Reading a predicted interface on a TGF-beta family protein, one mutation at a time

The target is a TGF-beta family profile domain-containing protein from Perciformes, and the chain shown may be only one domain of it.

Target sequence: MQEEDIQQSRWRRSPRDPNSPRTSRRNRKKTKSSRDCHLERREMRVRDLGLGYDSDEIVLFKYCVGTCHSARKNYDLALKALMDNGSISDKRVSSHPCCRPTRYETVSFMDTQTTWQTIRWLSAANCSCVG

Starting binder, a 94-residue minibinder and the first template: DLKKLEKELKKLLKRAAKRARNSDENAESKLKMVVYPLAKSYAKKYGIDFKKILKELQKDLIKPFTDADKEMNEKNIKKIVKTVIKILEKALKQ

Here is the predicted structure of the unmutated complex.
């Protein structure tokens, strides 16, 4: 049942009409929805990051949110079809791109002893569909 | 005397901002990198416990500048200087 929904969603994507007028440059340049992979941010106490640092200082934590269904390639589509028809087991297969940072930011703060502390690779600098 | 302090702090903050520009720290951390060492140094000079003003620096300087996504340009450095001095003056009167 869920596979049928995926295939119905796939054919619902209008096939590209070669005679389609150039009605909108945004449509030709890929329309992004609010649920697409993007960066969000949240203020966090360093203590709450779960990394063993003891500080009440607030840092800006950036992280990736969203889906990557529009970033699927022929590989992803073919693999899904082969798993659906039983030619390939879906066990332990990673089947879609993930919204992840490809670059990270270093975050720094003062600990409870007023010592400068630095956490590399902590916050997302960007978000992209990878894989 | 306050004008002398403002000029000194402005010069030091400009220099610190230039050094921070090339680090891979995020904007919030760069602002802390610029402000915290100088505020700590001047707090020590005036006999103020830096730990006690750290919360006010977070609330009145770090958070508003980060939330507004302000760059470390001349105008904003001037505002940072005035905010640091205000926090130090308040702490001296306690």
């Amino acid at each position: 049942m869920q596979e049928e929904d995926i295939q119905q969603s796939r054919w619902r994507r209008s096939p590209r009409d070669p005679n389609s007028p150039r009605t909108s440059r945004r449509n030709r340049k890929k329309t992004k929805s609010s649920r697409d992979c993007h960066l969000e941010r949240r203020e966090m106490r360093v203590r709450d990051l779960g990394l063993g640092y003891d500080s009440d200082e607030i840092v800006l934590f950036k992280y990736c949110v969203g889906t990557c269904h529009s970033a699927r390639k022929n590989y992803d589509l073919a693999l899904k079809a082969l798993m659906d028809n039983g030619s390939i087991s879906d066990k332990r297969v990673s089947s879609h791109p993930c919204c992840r940072p490809t670059r990270y930011e270093t975050v720094s703060f003062m600990d409870t002893q007023t010592t400068w502390q630095t956490i590399r690779w902590l916050s997302a600098a960007n978000c992209s569909c990878v894989g | 005397d306050l004008k002398k302090l403002e000029k000194e702090l402005k010069k030091l903050l400009k220099r610190a901002a230039k050094r921070a520009r090339n680090s891979d720290e995020n904007a919030e951390s760069k602002l802390k990198m610029v402000v915290y060492p100088l505020a700590k140094s001047y707090a020590k000079k005036y006999g103020i416990d830096f730990k006690k003003i750290l919360k006010e620096l977070q609330k009145d300087l770090i958070k508003p500048f980060t939330d507004a996504d302000k760059e470390m340009n001349e105008k904003n450095i001037k505002k940072i200087v005035k905010t640091v001095i205000k926090i130090l003056e308040k702490a001296l009167k306690q």

Nothing here was tested at the bench: the structures are computed, and every effect on binding is a model's prediction.

What happens to binding in the K51→R variant of the starting binder?

It likely stays about where it was, so the template is unchanged. K51 sits in the binder's third helix. The model cannot place either version on the target with confidence, so no contact can be credited or blamed. The swap does keep a positive charge at this position, which may be why so little changes.

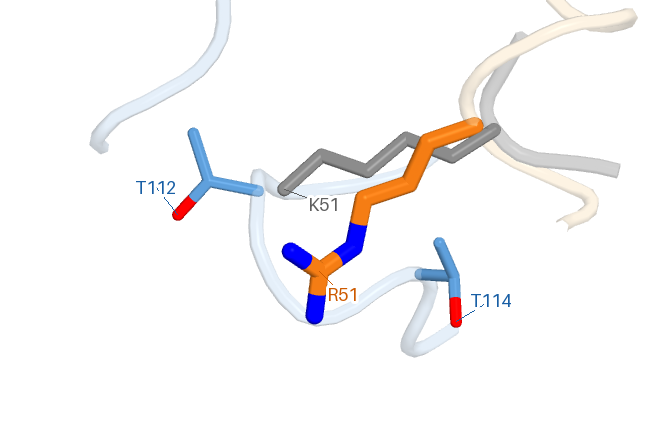
K51→R in close-up, with the old side chain gray, the new one orange and the target's T112 and T114 blue. Dashes in these pictures mark polar contacts in a single prediction; the description keeps to bonds found in a majority of the models.

Should I prioritize E25→A when choosing which binders to make?

No, deprioritize it; binding is predicted to fall, and the template keeps E25. This residue lies in the loop before the binder's second helix. Alanine removes both the negative charge and most of the side chain. With no reliable placement before or after the mutation, the contacts cannot say which of those losses matters.

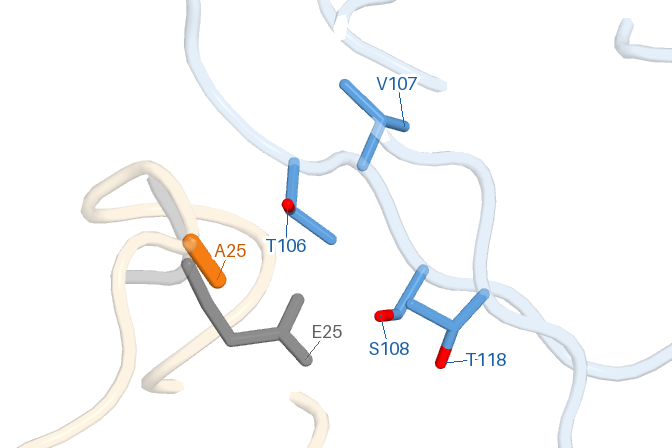
E25→A in close-up, with T106, V107, S108 and T118 of the target.

Does combining D24→N, S29→N and Y36→L reduce the binder's affinity for the target?

Yes, affinity is predicted to decrease, and the three mutations are dropped. D24 is in the loop, while S29 and Y36 are in helix 2. Together the changes remove a negative charge, enlarge a small polar residue and replace an aromatic ring with an aliphatic chain. The binding pose remains uncertain in both versions, so the loss can't be traced to one of the three.

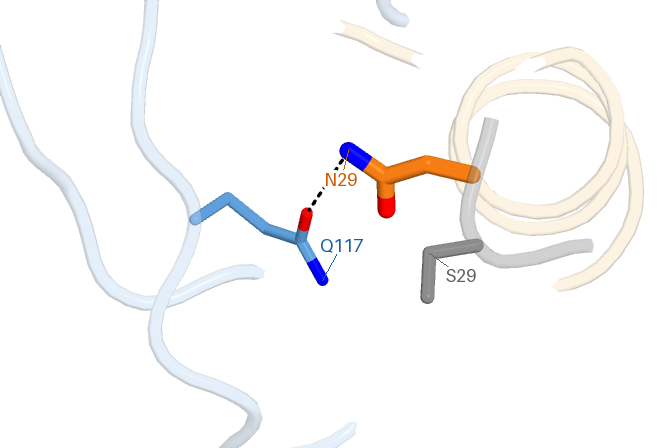
S29→N in close-up, with the old binder laid onto the new pose and the target's Q117 drawn.

Is it true, as my colleague thinks, that the variant with E28→Q, S29→A and Y36→R binds the target more poorly than the template? I would value your opinion.

Yes, your colleague is probably right: the model expects weaker binding, and the template stands. All three positions are in helix 2. The variant loses a negative charge at 28, a hydroxyl at 29 and an aromatic ring at 36, where it gains a positive charge. Neither version docks dependably in the model, so the contacts leave the result unexplained.

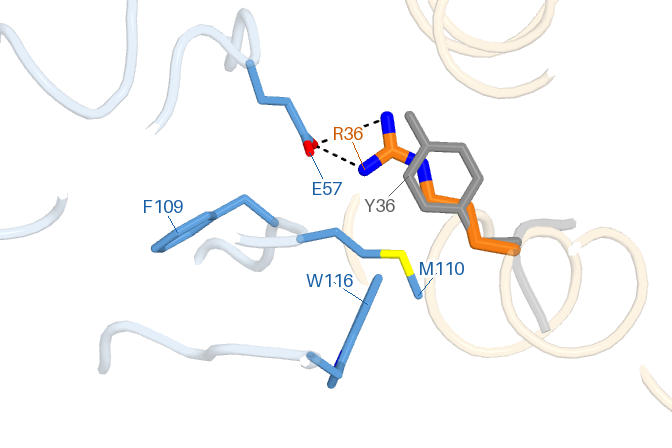
Y36→R in close-up, with E57, F109, M110 and W116 of the target.

What's the binding outcome of E28→I, S29→L and Y36→H, made together?

A predicted reduction, so none of the three is kept. The same helix 2 positions now carry two greasy residues and a histidine. Histidine is still aromatic, but it is smaller than tyrosine and lacks its hydroxyl. Once more the model offers no trustworthy contacts on either side of the comparison, and the three effects cannot be separated.

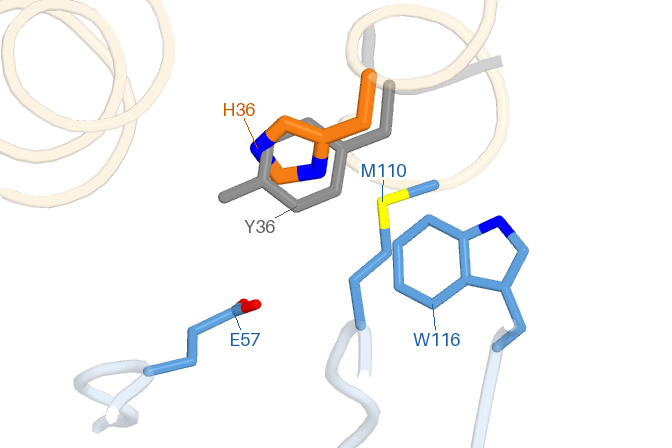
Y36→H in close-up, with the target's E57, M110 and W116.

What happens to binding in the E25→L variant?

It likely goes up, and by a large margin; L25 joins the template. The model now places the binder with confidence, and L25 packs against the target's T106. The mutation stands alone, so the predicted gain belongs to it. A plausible reason is that leucine offers a broad hydrophobic surface without glutamate's charge, whereas alanine, also uncharged, is much smaller.

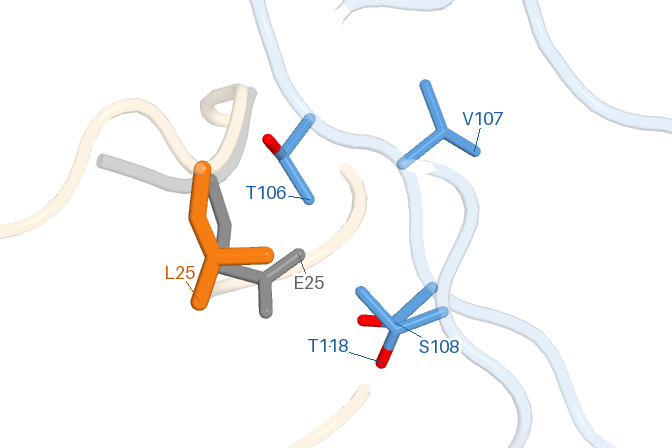
E25→L in close-up, with T106, V107, S108 and T118 of the target.

Should I prioritize Q58→M when choosing which binders to make?

No, deprioritize it; predicted binding falls steeply, and Q58 stays in the template. In helix 3, Q58 hydrogen-bonds to the target's E57 and packs against it. With methionine the confident placement disappears altogether. Methionine is similar in length, but its side chain lacks glutamine's polar amide, so the lost hydrogen bond to a charged residue is a likely cause.

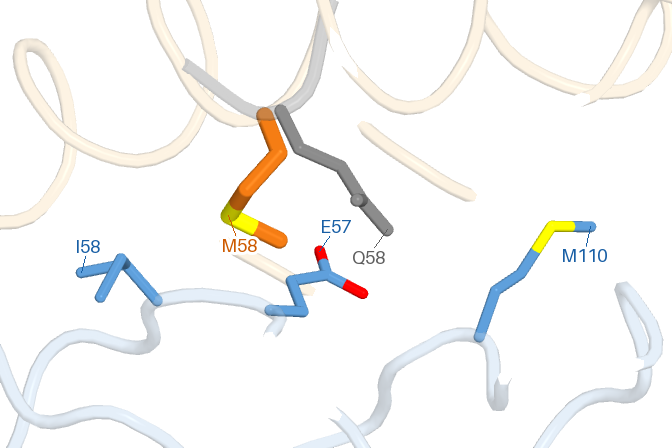
Q58→M in close-up, with the variant laid onto the earlier design's pose and the target's E57, I58 and M110 drawn.

Does combining L25→K, K32→E and F50→I reduce the binder's affinity for the target?

Yes, affinity is predicted to drop sharply, and the template is unchanged. Before the change, L25 in the loop packs on T106, K32 in helix 2 forms a salt bridge with E57 and rests against W116, and F50 in helix 3 packs on T114. Afterwards no reliable interface remains. Placing a glutamate where a lysine met the target's E57 should replace attraction with repulsion, but the trial can't show how much each mutation contributes.

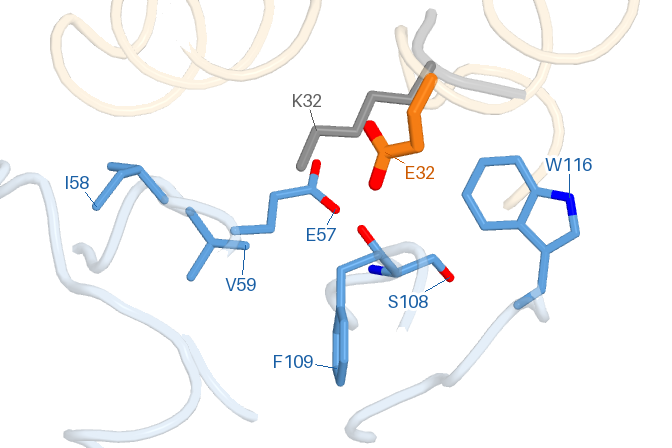
K32→E in close-up, with the variant laid onto the earlier design's pose and E57, I58, V59, S108, F109 and W116 of the target drawn.

Is it true, as my colleague thinks, that the variant with D24→L and K32→M binds the target more poorly than the template? I would value your opinion.

Yes, I agree with your colleague: the model predicts much weaker binding, and both mutations are discarded. D24 loses its side-chain hydrogen bonds to T106 and W121, though its backbone bond to T106 survives. M32 packs on E57, F109 and W116 but cannot form lysine's salt bridge with E57. S29 also stops packing on S108. The likely lesson is that added greasy contact does not repay the lost polar and charged ones, with the blame shared between the two positions.

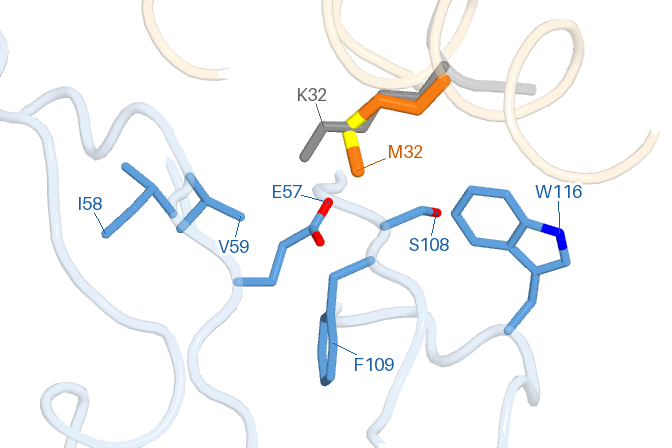
K32→M in close-up, with the target's E57, I58, V59, S108, F109 and W116.

What's the binding outcome of K40→Y, Q58→I and I62→F, made together?

A large predicted reduction, so the template remains as it was. K40, in helix 2, had only a marginal contact with T114. In helix 3, Q58 bonded to E57 and packed on it, while I62 packed on E43 and I58. All of this dissolves into an uncertain pose. Isoleucine cannot make glutamine's side-chain hydrogen bond, which may be part of the reason, but the other two mutations could contribute as well.

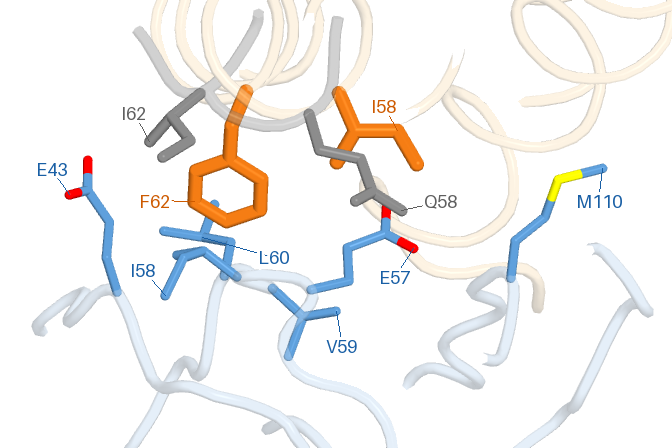
I62→F and Q58→I in close-up, with the variant laid onto the earlier design's pose and the target's E43, E57, I58, V59, L60 and M110 drawn.

What happens to binding in the variant with L25→I, P37→D and V84→T?

It likely goes up, and all three mutations enter the template. I25 keeps the packing on T106. In helix 2, D37 hydrogen-bonds to W116, which P37 hardly met, and nearby K40 now bonds to the backbone of T114. D24 gives up its side-chain bonds to T106 and W121, so the exchange is not all gain. T84, in helix 4, has no steady contact with the target, as was true of V84. The new polar bonds may explain the improvement, but no single mutation has earned it.

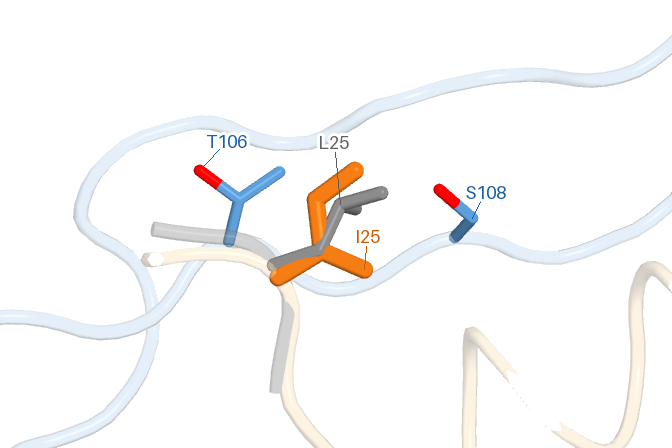
L25→I in close-up, with T106 and S108 of the target.

Should I prioritize S29→A together with D37→S when choosing which binders to make?

No, deprioritize the pair; binding is predicted to fall a long way, and the template keeps S29 and D37. S29 had packed on V107 and S108 and bonded to the backbone of S108; A29 has only slight contact with S108 and W116. S37 loses the bond to W116. The loop suffers too, as I25 no longer packs on T106. K32, K51 and K63 pick up new polar contacts, evidently not enough to compensate. Alanine's lack of a hydroxyl probably matters, though the share due to position 37 is unknown.

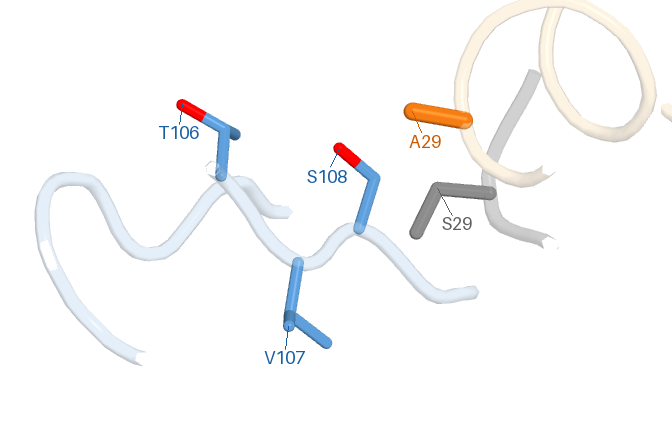
S29→A in close-up, with the target's T106, V107 and S108.

Does D67→E reduce the binder's affinity for the target?

No, affinity seems steady in the prediction, and the template keeps D67. This helix 3 residue has no lasting contact with the target in either form, and the mutation preserves its negative charge. Elsewhere, K63 gains a salt bridge with E43 while E28 loses its bond to the backbone of L60. Those shifts may roughly offset each other.

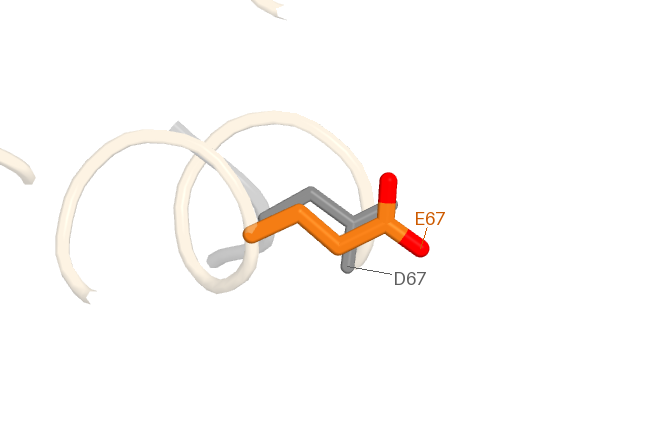
D67→E in close-up, with no target residue close enough to be drawn.

Is it true, as my colleague thinks, that the variant with D37→E and F50→W binds the target more poorly than the template? I would value your opinion.

Yes, your colleague's view matches the prediction: binding weakens, and neither mutation is kept. E37 still hydrogen-bonds to W116. In helix 3, F50 had packed on M110 and T114, whereas W50 only grazes M110. K40 also loses its bond to the backbone of T114, although T66 gains packing on L60. Tryptophan's larger ring may fit this spot less well, but the glutamate cannot be cleared on this evidence.

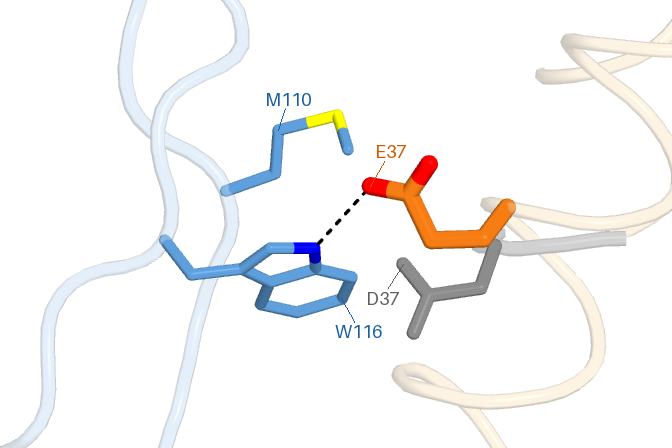
D37→E in close-up, with M110 and W116 of the target.

What's the binding outcome of Y36→R on its own?

A predicted reduction, so Y36 remains in the template. This one is instructive because the contacts look respectable: R36 trades tyrosine's hydrogen bond to E57 for a salt bridge, and still packs on M110 and W116. The contact list alone therefore does not explain the loss. One possible reason is that arginine lacks the aromatic ring that tyrosine sets against these two hydrophobic residues.

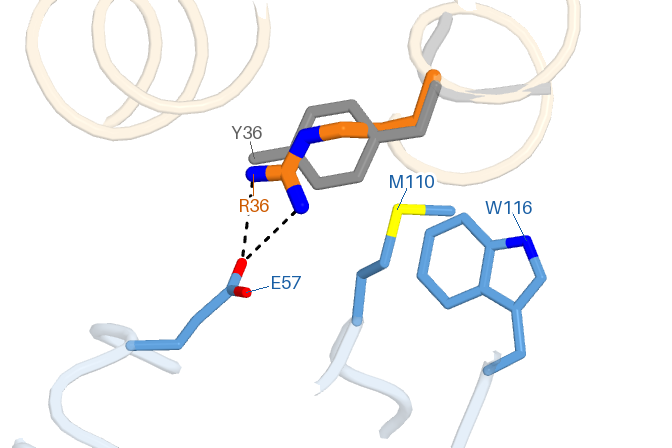
Y36→R in close-up, with the target's E57, M110 and W116.

What happens to binding in the variant with N26→Q and A27→R?

It likely goes up, and both mutations are carried forward. N26, in the loop, packed on E105 and shared a backbone-to-backbone hydrogen bond with T106. Q26 keeps both, adds packing on K62 and V107, and bonds to S123 and to the backbone of L60. Glutamine's longer side chain, with the same amide group, probably reaches more of the target. R27, at the start of helix 2, touches nothing steadily, but since the two came together its effect is unproven.

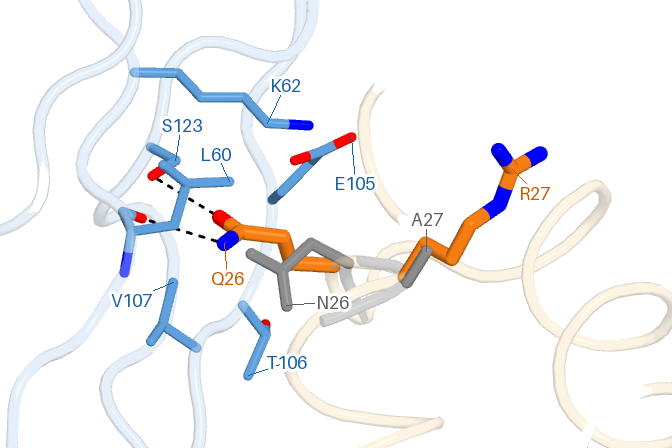
N26→Q and A27→R in close-up, with L60, K62, E105, T106, V107 and S123 of the target.

Should I prioritize K51→H when choosing which binders to make?

No particular reason; predicted binding is about the same, and K51 stays. H51 keeps lysine's packing on T114 and adds a hydrogen bond to the backbone of T112. That extra bond brings no visible benefit, and the contacts do not say why.

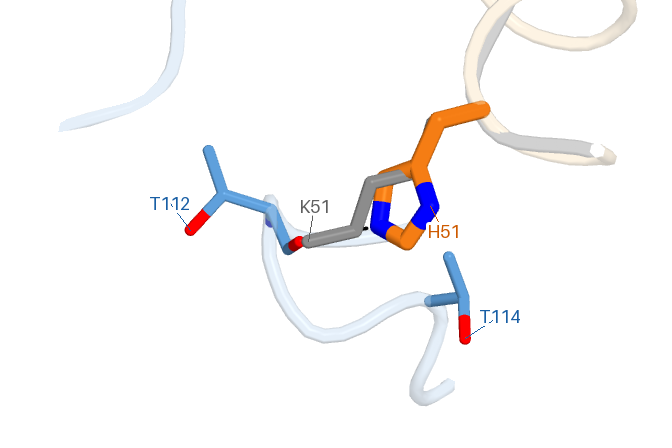
K51→H in close-up, with the target's T112 and T114.

Does combining Q26→S and S29→E reduce the binder's affinity for the target?

Yes, affinity is predicted to decrease, and the template holds. S26 loses the hydrogen bonds to T106, S123 and the backbone of L60, leaving faint contact with K62 and E105. E29 still packs on V107 and bonds to S108, but no longer packs on S108. New packing by I62 on V59 and by T66 on L60 does not rescue the design. Serine is probably too short to do glutamine's work, though E29 may share the blame.

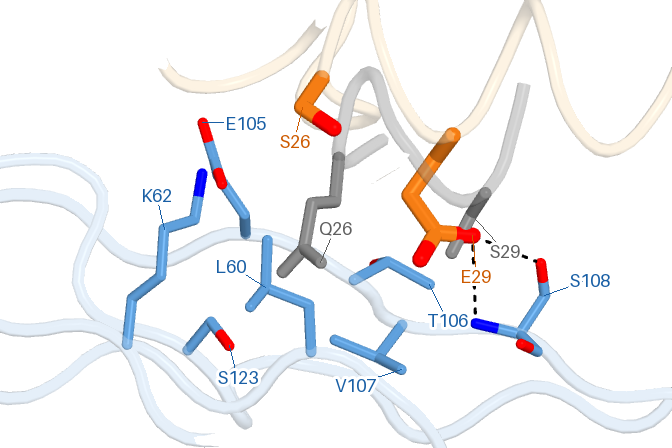
Q26→S and S29→E in close-up, with the target's L60, K62, E105, T106, V107, S108 and S123.

The best design overall is therefore the template formed when N26→Q and A27→R were added. It also carries I25, D37 and T84, and it is predicted to bind far better than the starting binder.

Final binder: DLKKLEKELKKLLKRAAKRARNSDIQRESKLKMVVYDLAKSYAKKYGIDFKKILKELQKDLIKPFTDADKEMNEKNIKKIVKTTIKILEKALKQ

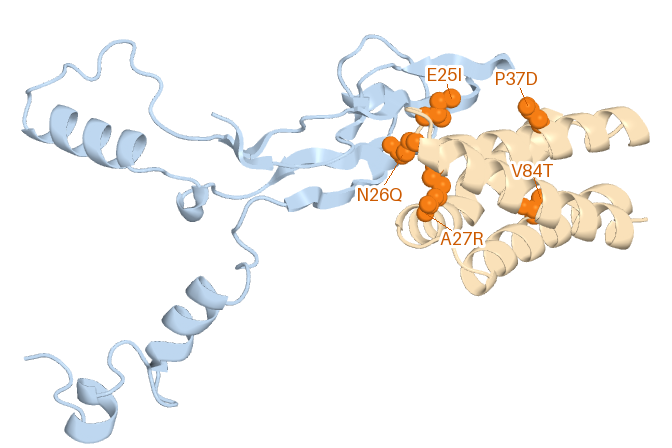
The whole final complex, with the target pale blue, the binder pale orange and the side chains that differ from the start shown as orange spheres.

What does this target want from a binder? The predictions favor a loop and two helices that mix greasy and polar contacts. In the loop, position 25 favors a leucine or isoleucine against T106; alanine did worse than the original glutamate, and lysine failed in company. Position 26 favors a long amide, glutamine, reaching L60, K62, V107 and S123.

In helix 2, S29 is best left alone: asparagine, alanine, leucine and glutamate all appeared in losing variants, though always with other mutations. K32 suits the negative charge of E57, and both glutamate and methionine there accompanied large losses. Y36 should stay aromatic and keep its hydroxyl, with arginine's failure the clearest evidence. D37 supplies a polar partner for W116, although its own contribution was never isolated.

In helix 3, Q58 is the firmest requirement, since methionine alone undid the predicted interface. F50 and I62 provide hydrophobic packing, and their replacements fared badly only in combinations. Positions 51 and 67 tolerate the conservative changes tried, so they are poor places to look for large gains.

Avoid putting negative charge opposite E57, trading polar contacts for grease, or judging a mutation by its number of contacts alone.